# Shaping a minibinder for the C2 domain of synaptotagmin-like protein 2

A phenylalanine sits on a strand of this site, among small hydrophobic, polar and charged neighbours. It belongs to the target, the C2 domain of bovine synaptotagmin-like protein 2, and the binder is a helical protein of 85 residues. All structures and outcomes here are computed predictions, untested by experiment.

Target sequence: VKGSIQFAIDYVDSLKELHVFVAQCKDLAAADIKKQRSDPYVKTYLLPDKGKMGKKKTLVVKKTLNPVYNEILRYKINKQILKTQKLNLSVWHRDTFKRNSFLGEVELDLETWDWDNKQNKQLKWY

Starting binder: QSAKEQMREEAKKGSLAALKKVYEMMKKADAAGEVTFAELDRLVQEMLKMLRDMPASKDRDAMPALVYEMWNWMKDQMGEEAARQ

This is the structural model for those sequences.
């Protein structure tokens, strides 16, 4: 996939929430080939979605291949259930008149995620 | 004016330097017992919304790391609050 996404995840035990901090993307593919830009947003899922928590998404940043979001997406979920899930982040171009275009994705297997490793809470590029 | 209002006024400036000042102000207000965790969380969310509308710049590109640090600091205060319960 072209481009990269910077994000961090952490489970906040006191709130029973998974927090996904979506910071920014860099060097995304252009959905508008003529103008060489996109209107990107980030969509997240916990999979399988048995709790009907649905997708969550950032706001759209217009006319850029290097969007900055600084958004925290939150899932209310029991930690034991979370450990059976996968977190998917996908980047899309919002098109007012056509179908939105897929720009890339990252998926993390939370079953094997080491929640005690402080490095796994760090803000990283993927 | 209240510590909360002062932090909001500084955050409106929308620069990296201003955000650094707000972070220091948050730490001082929390240490002095002048703000609750709920107030801090709301302020951070408001600041995040304001920052998303900023035009692209090197300052804006540097802000995610600072915001991430503030988010982690705030979560540490929440953990301490829960432990006291």
């Amino acid at each position: 996939v072209k481009g990269s996404i910077q994000f961090a995840i952490d489970y906040v035990d006191s709130l029973k929430e998974l927090h996904v901090f979506v910071a920014q993307c860099k060097d995304l593919a252009a959905a508008d080939i003529k103008k060489q830009r996109s209107d990107p947003y980030v969509k997240t899922y916990l999979l399988p979605d048995k709790g009907k928590m649905g997708k969550k998404k950032t706001l759209v940043v217009k006319k850029t291949l290097n969007p900055v979001y600084n958004e925290i997406l939150r899932y209310k979920i029991n930690k034991q259930i979370l450990k059976t899930q996968k977190l998917n982040l996908s980047v899309w171009h919002r098109d007012t008149f056509k179908r939105n275009s897929f720009l890339g994705e990252v998926e993390l297997d939370l079953e094997t995620w080491d929640w005690d490793n402080k490095q796994n809470k760090q803000l990283k590029w993927y | 004016q209240s510590a909360k209002e002062q932090m909001r006024e500084e955050a409106k400036k929308g620069s990296l330097a201003a955000l650094k000042k707000v972070y220091e102000m948050m730490k001082k207000a929390d240490a002095a017992g002048e703000v609750t965790f709920a107030e801090l969380d709301r302020l951070v969310q408001e600041m995040l919304k304001m920052l998303r509308d900023m035009p692209a710049s090197k300052d804006r590109d540097a802000m995610p790391a600072l915001v991430y640090e503030m988010w982690n600091w705030m979560k540490d205060q929440m953990g301490e609050e829960a432990a006291r319960q």

## Arg60Leu and Ala82Gln

What do Arg60Leu and Ala82Gln, both in the binder's fourth helix, do to the starting design?

Predicted binding is reduced. Neither version can be placed reliably on the target, so contacts offer no explanation. The starting design stays.

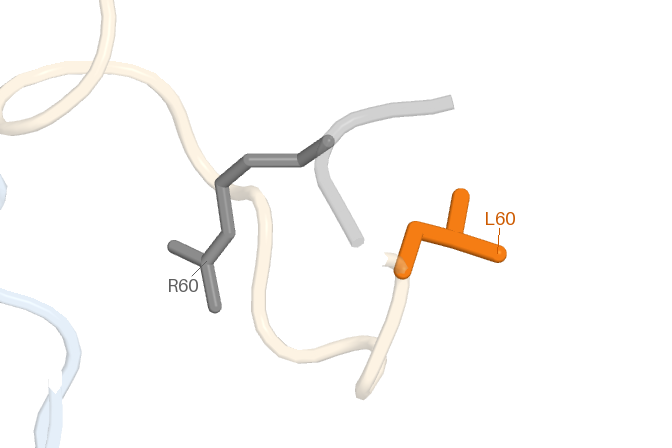
Arg60Leu, with the old binder laid onto the new pose, the old side chain gray and the new one orange; target residues, otherwise blue, are too distant to be drawn. Dashes in these pictures mark polar contacts in a single prediction; the description keeps to bonds found in a majority of the models.

## Asn72Leu and Lys75Thr

How does the starting design fare with Asn72Leu and Lys75Thr in helix 4?

The modelled interface improves, and both mutations are kept. The binder now settles into a defined position, with Leu72 against the target's Asp10 and Thr75 against its Val12. Leucine and threonine may cover this strand better than the more polar originals, though their shares cannot be separated.

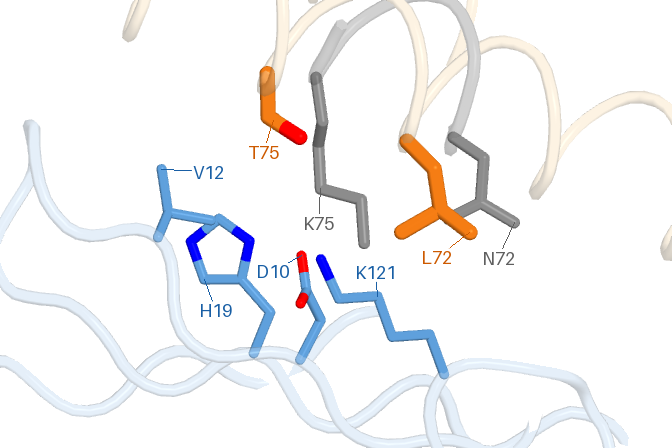
Asn72Leu and Lys75Thr with target residues Asp10, Val12, His19 and Lys121.

## Leu48Tyr and Leu51Arg

What follows from Leu48Tyr and Leu51Arg in helix 3?

The predicted effect is strongly negative. Leu48 had rested on the target's Phe21, Asn70 and Ile72, while Leu51 only grazed that asparagine. The variant has no dependable placement, perhaps because of added bulk or charge beside this patch, and is dropped.

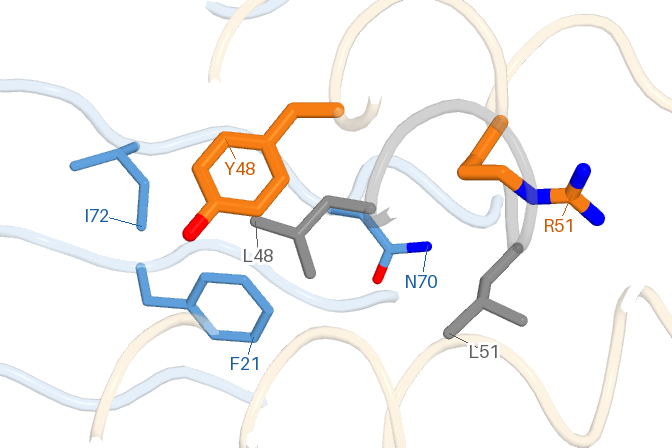
Leu48Tyr and Leu51Arg beside the target's Phe21, Asn70 and Ile72.

## Ala65Met and Leu72Ser

How does helix 4 take Ala65Met and Leu72Ser?

This variant is expected to be a weaker binder than the best design so far. Met65, like the alanine, hardly reaches the target's Leu123, and Ser72 gives up the packing on target Asp10. The binder's Tyr68 and Trp71 also shift their contacts. Serine may be too small to stand in for leucine.

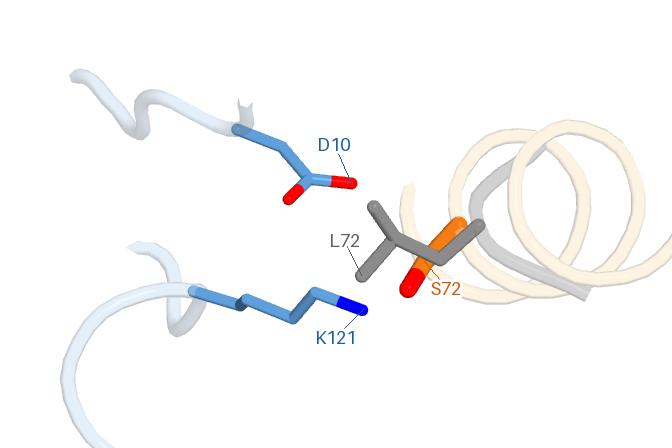
Leu72Ser with the target's Asp10 and Lys121.

## Leu48Glu and Thr75Val

What if Leu48Glu in helix 3 is paired with Thr75Val in helix 4?

Predicted binding is greatly reduced, and the binder's position becomes uncertain. Burying a charge where Leu48 met the target's Phe21 and Ile72 is plausibly costly. The loss of threonine's hydroxyl near target Val12 is not tested separately.

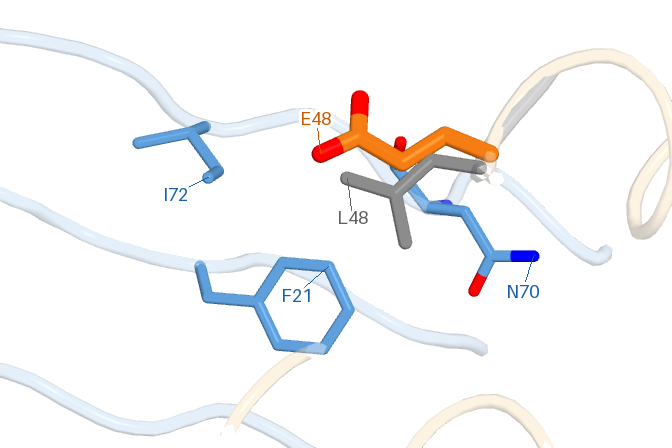
Leu48Glu, laid onto the earlier design's pose, with target Phe21, Asn70 and Ile72.

## Tyr68Phe and Thr75Lys

Where do Tyr68Phe and Thr75Lys, both in helix 4, leave the design?

The predicted effect is negative, with no reliable docking. Tyr68 had lain against the target's Ala8 and Phe21, and Thr75 against its Val12. Either removing the tyrosine hydroxyl or returning a long, charged lysine to that valine could be responsible.

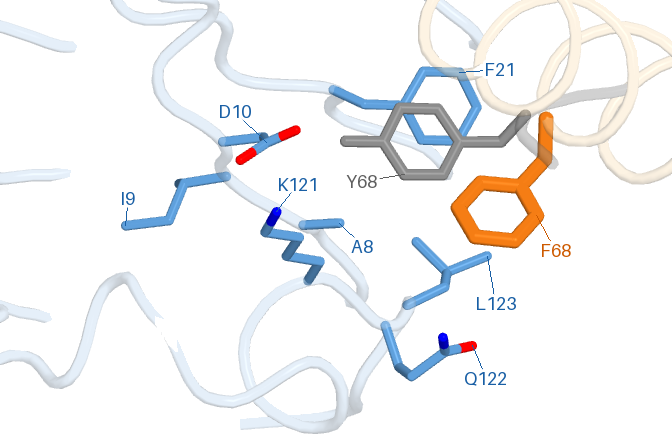
Tyr68Phe among target residues including Ala8, Asp10, Phe21 and Leu123.

## Leu48Gln and Tyr68Ala

What comes of combining Leu48Gln with Tyr68Ala?

Predicted binding is reduced, and the binder again lacks a settled position. Both original side chains touched the target's Phe21, so a polar amide and a lone methyl group probably leave its ring poorly covered.

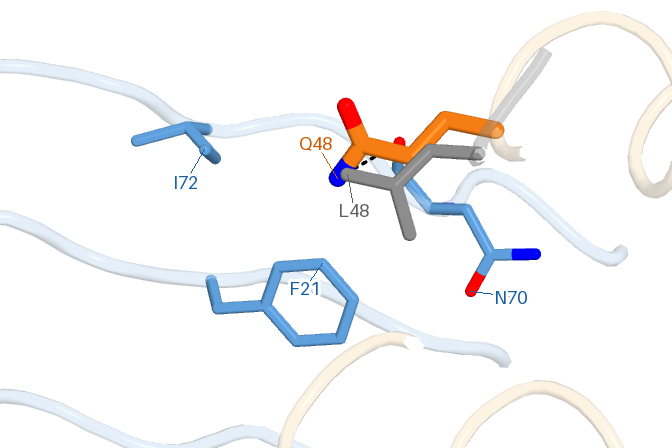
Leu48Gln near the target's Phe21, Asn70 and Ile72.

## Pro64Ile and Trp71His

How does the design respond to Pro64Ile and Trp71His in helix 4?

The modelled interface improves greatly, making this the best design so far. Ile64 keeps proline's contact with the target's Asn70 and also reaches its Phe21. His71 retains tryptophan's hydrogen bond to target His19 and packing on target Ile72, but no longer packs against the target's His19 or Arg74. Elsewhere, the binder's Arg60 gains a hydrogen bond to target Gln24, and Leu48 leaves target Ile72.

Replacing proline may steady the helix while adding hydrophobic cover, but this trial cannot divide the credit.

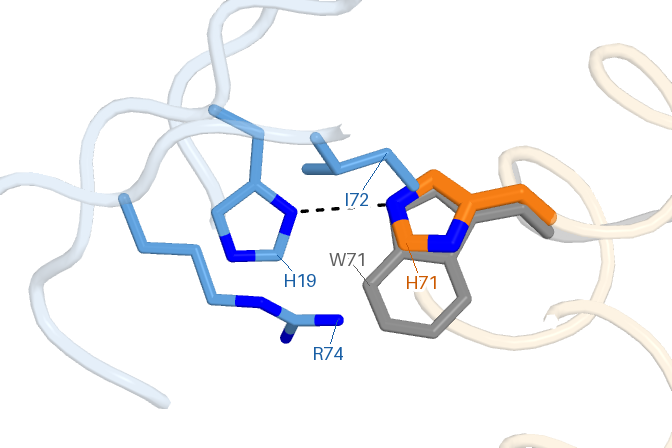
Trp71His with the target's His19, Ile72 and Arg74.

## Tyr68Met and Met78Ser

What happens when Tyr68Met and Met78Ser are added to helix 4?

A much weaker binder is expected. Met68 still meets the target's Ala8 and Phe21 and adds its Gln122 and Leu123. Ser78, however, only brushes target Ser14 and Leu15, where methionine had packed on the leucine. The extra contacts apparently cannot offset losing an aromatic ring, a hydrophobic contact, or both.

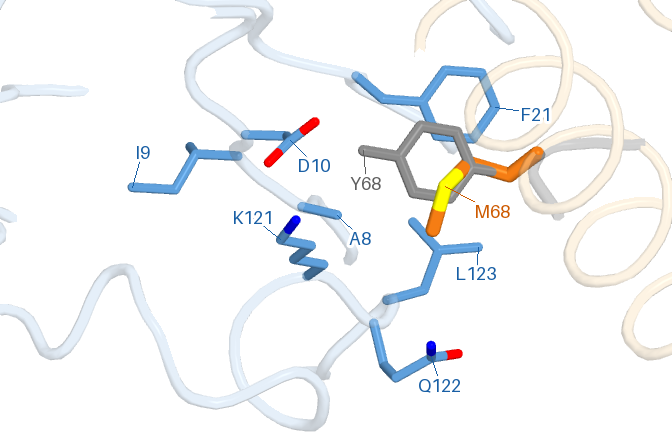
Tyr68Met with target residues including Ala8, Phe21, Gln122 and Leu123.

## Leu48Tyr and Ala65Met

What does Leu48Tyr do alongside Ala65Met?

The modelled interface deteriorates sharply. Tyr48 keeps leucine's contacts with the target's Phe21 and Asn70, and Met65 merely skims the surface. Although Tyr68 gains contacts with target Lys121 and Leu123, Ile64 loses target Phe21 and His71 loses its hydrogen bond to target His19. The larger side chains may nudge helix 4 out of place.

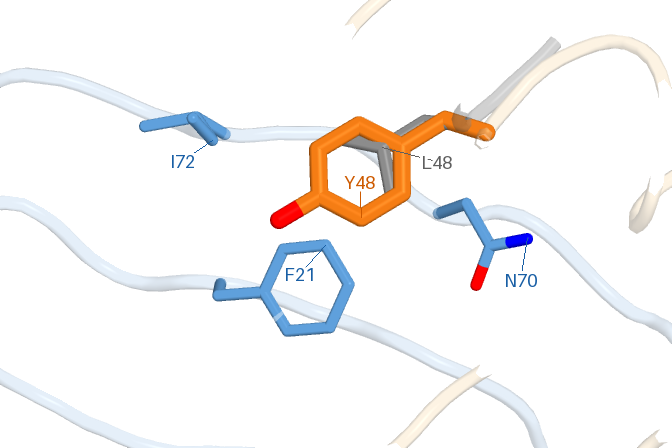
Leu48Tyr beside target Phe21, Asn70 and Ile72.

## Arg60Lys and His71Glu

How do Arg60Lys and His71Glu in helix 4 play out?

Predicted binding is greatly reduced. Lys60 lies against the target's Val68 instead of bonding to its Gln24, while Glu71 still touches target Ile72 but loses the bond to target His19. A new salt bridge from the binder's Asp61 to target Lys26 seems a poor exchange for those hydrogen bonds.

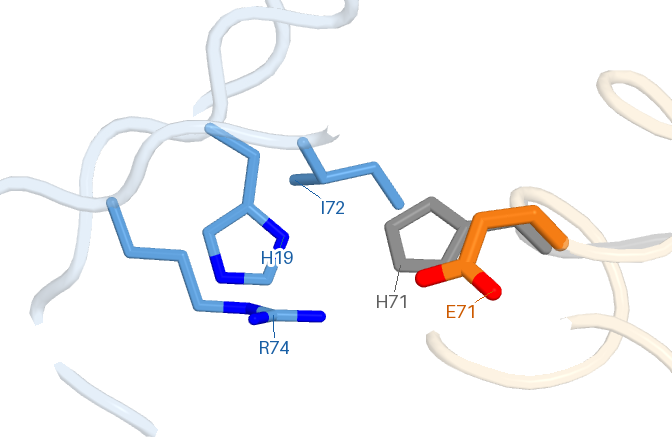
His71Glu with target His19, Ile72 and Arg74.

## Arg52Tyr and Gly79Thr

What about Arg52Tyr in helix 3 with Gly79Thr in helix 4?

The predicted effect is strongly negative, and no trustworthy pose remains. Arg52 had stretched along the target's loop at Val68 and Tyr69, bonding to the latter's backbone, while Gly79 just reached target Ser14. A rigid ring or a branched side chain might crowd these spots.

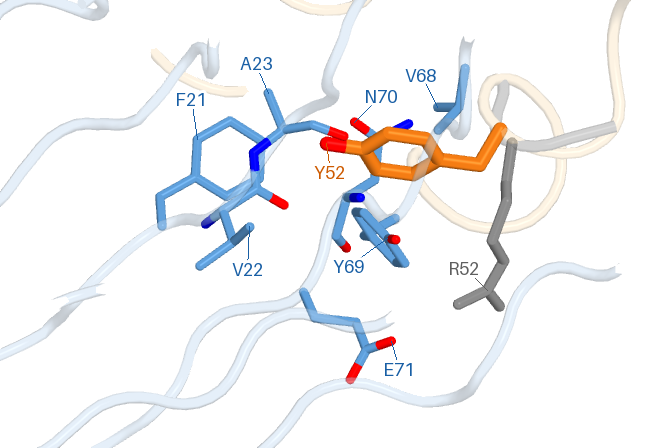
Arg52Tyr, laid onto the earlier design's pose, with target residues including Val68, Tyr69 and Asn70.

## Leu51Met and Arg52Ile

What is the effect of the neighbouring mutations Leu51Met and Arg52Ile?

Predicted binding is essentially unchanged, and neither is kept. Met51 stays at the fringe of the interface. Ile52 packs against the target's Tyr69 but loses the backbone hydrogen bond and the contact with target Val68, suggesting that arginine is not essential here.

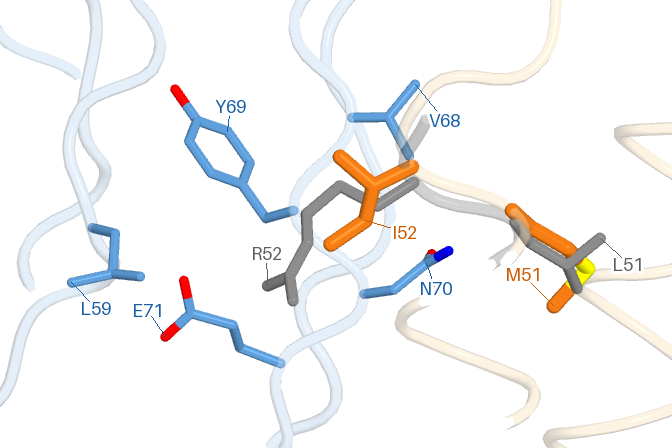
Leu51Met and Arg52Ile with target residues including Val68, Tyr69 and Asn70.

## Arg60Tyr and Gly79His

How does helix 4 fare with Arg60Tyr and Gly79His?

The variant is expected to be a far weaker binder. Tyr60 trades the hydrogen bond to the target's Gln24 for packing on its Val68, and His79 meets target Asp13. Leu48 regains target Ile72, but Arg52 loses its bond to the target's backbone. Lost polar pairing or new bulk at binder position 79 could explain the result.

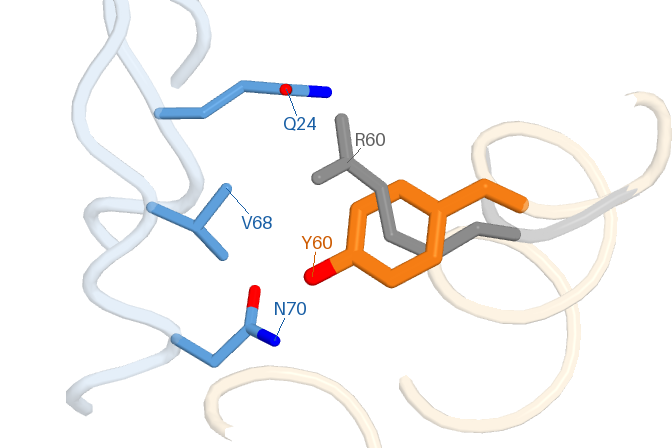
Arg60Tyr with the target's Gln24, Val68 and Asn70.

## Arg52Gln and Asp61Leu

What do Arg52Gln in helix 3 and Asp61Leu in helix 4 bring?

The modelled interface deteriorates markedly. Gln52 touches the target's Val68 and bonds to its backbone, leaving target Tyr69. Leu61 cannot make aspartate's hydrogen bond to target Gln24, and Arg60 loses its own bond to that residue. Stripping this amide of its partners is a plausible cause.

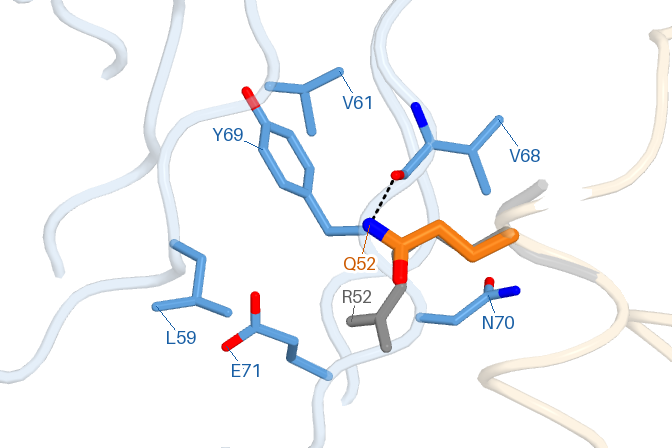
Arg52Gln with target residues including Val61, Val68 and Tyr69.

## Asp41Glu and Leu72Tyr

Where does pairing Asp41Glu in helix 3 with Leu72Tyr in helix 4 lead?

Predicted binding is sharply reduced. Glu41 preserves the salt bridge to the target's Arg74, and Tyr72 keeps target Asp10 while adding target Lys121, whose backbone now bonds to the binder's Tyr68. These contacts do not account for the decline.

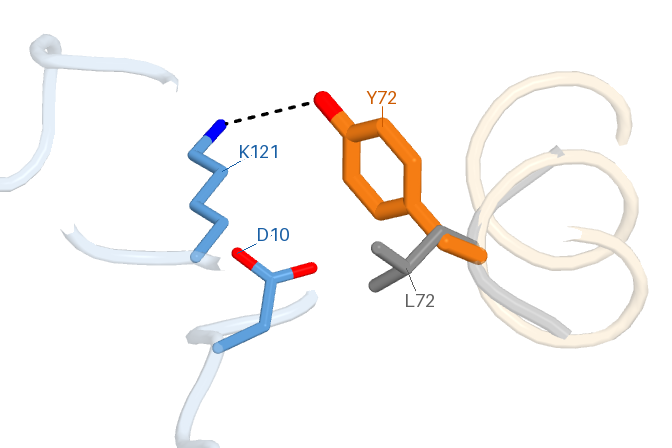
Leu72Tyr beside target Asp10 and Lys121.

## Leu48Tyr and Ile64Leu

What happens when Leu48Tyr comes with Ile64Leu?

The predicted effect is strongly negative. Tyr48 holds leucine's contacts, but Leu64 leaves the target's Phe21 and Asn70 for its Leu123. The binder's Arg52 and His71 also lose their hydrogen bonds to the target. The partial resemblance to the trial with Leu48Tyr and Ala65Met suggests that tyrosine displaces its neighbours, though leucine's different branching may contribute.

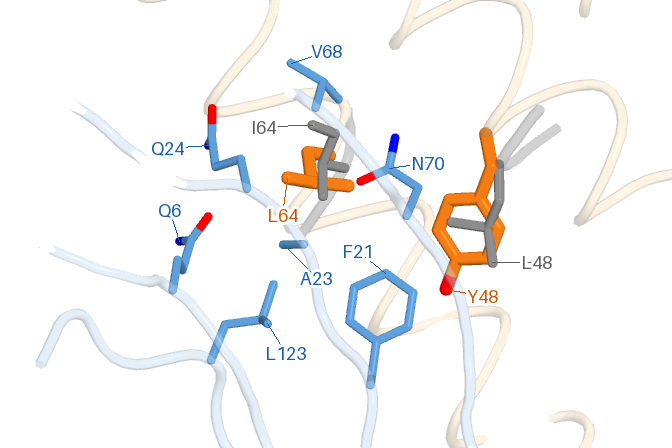
Leu48Tyr and Ile64Leu with target residues including Phe21, Asn70 and Leu123.

## Val44Ile and Arg52Gln

How does helix 3 take Val44Ile together with Arg52Gln?

Predicted binding is improved, and both mutations are kept. Gln52 again moves from the target's Tyr69 to a hydrogen bond with the backbone of its Val68. Neither valine nor isoleucine at binder position 44 touches the target consistently, so any benefit there may come from packing within the binder. Neither mutation is isolated, but the result points to Asp61Leu as the likelier problem in the earlier pairing.

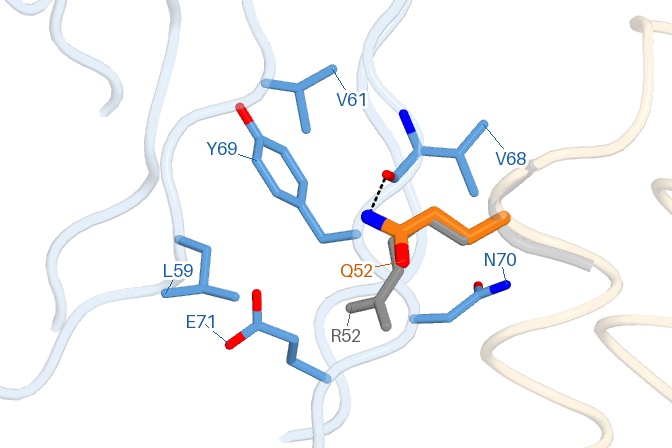
Arg52Gln near target residues including Val68, Tyr69 and Asn70.

## The resulting design

The best design overall carries Val44Ile, Arg52Gln, Pro64Ile, Trp71His, Asn72Leu and Lys75Thr. Its interface is confidently modelled, and it is expected to be a much stronger binder than the start.

Final binder: QSAKEQMREEAKKGSLAALKKVYEMMKKADAAGEVTFAELDRLIQEMLKMLQDMPASKDRDAMIALVYEMHLWMTDQMGEEAARQ

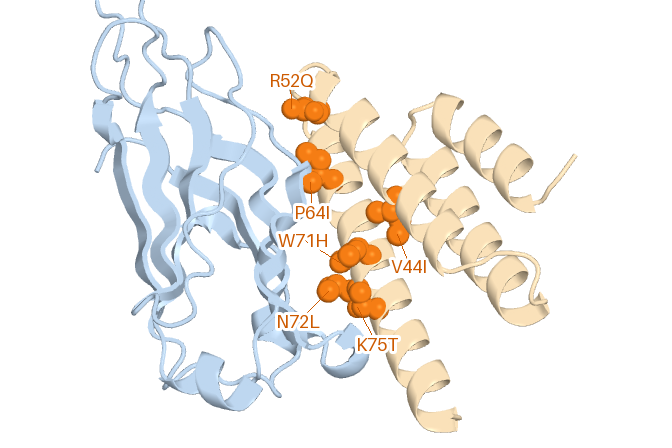
The final complex, with the target pale blue, the binder pale orange and side chains that differ from the start as orange spheres.

## What does this target want from a binder?

The predictions favor a close-fitting hydrophobic cluster around the target's Phe21, made of the binder's aliphatic Leu48 and Ile64 and aromatic Tyr68. Further along helix 4, Leu72, Thr75 and Met78 lay uncharged side chains on the target's Asp10, Val12 and Leu15, respectively.

They also favor polar partners around this cluster: Asp41 for the target's Arg74, Arg60 and Asp61 for its Gln24, and His71 for its His19. Gln52 bonds to the target's loop backbone, although arginine and isoleucine also appear workable there.

Designs fare worse in the predictions when they carry tyrosine or a polar residue at binder position 48, replace Tyr68, put serine or tyrosine at 72, shorten Met78, enlarge Gly79, or lose the hydrogen bonds to target Gln24 and His19. Because the mutations come in pairs, each of these warnings is an inference, and added contacts alone are no guarantee of better predicted binding.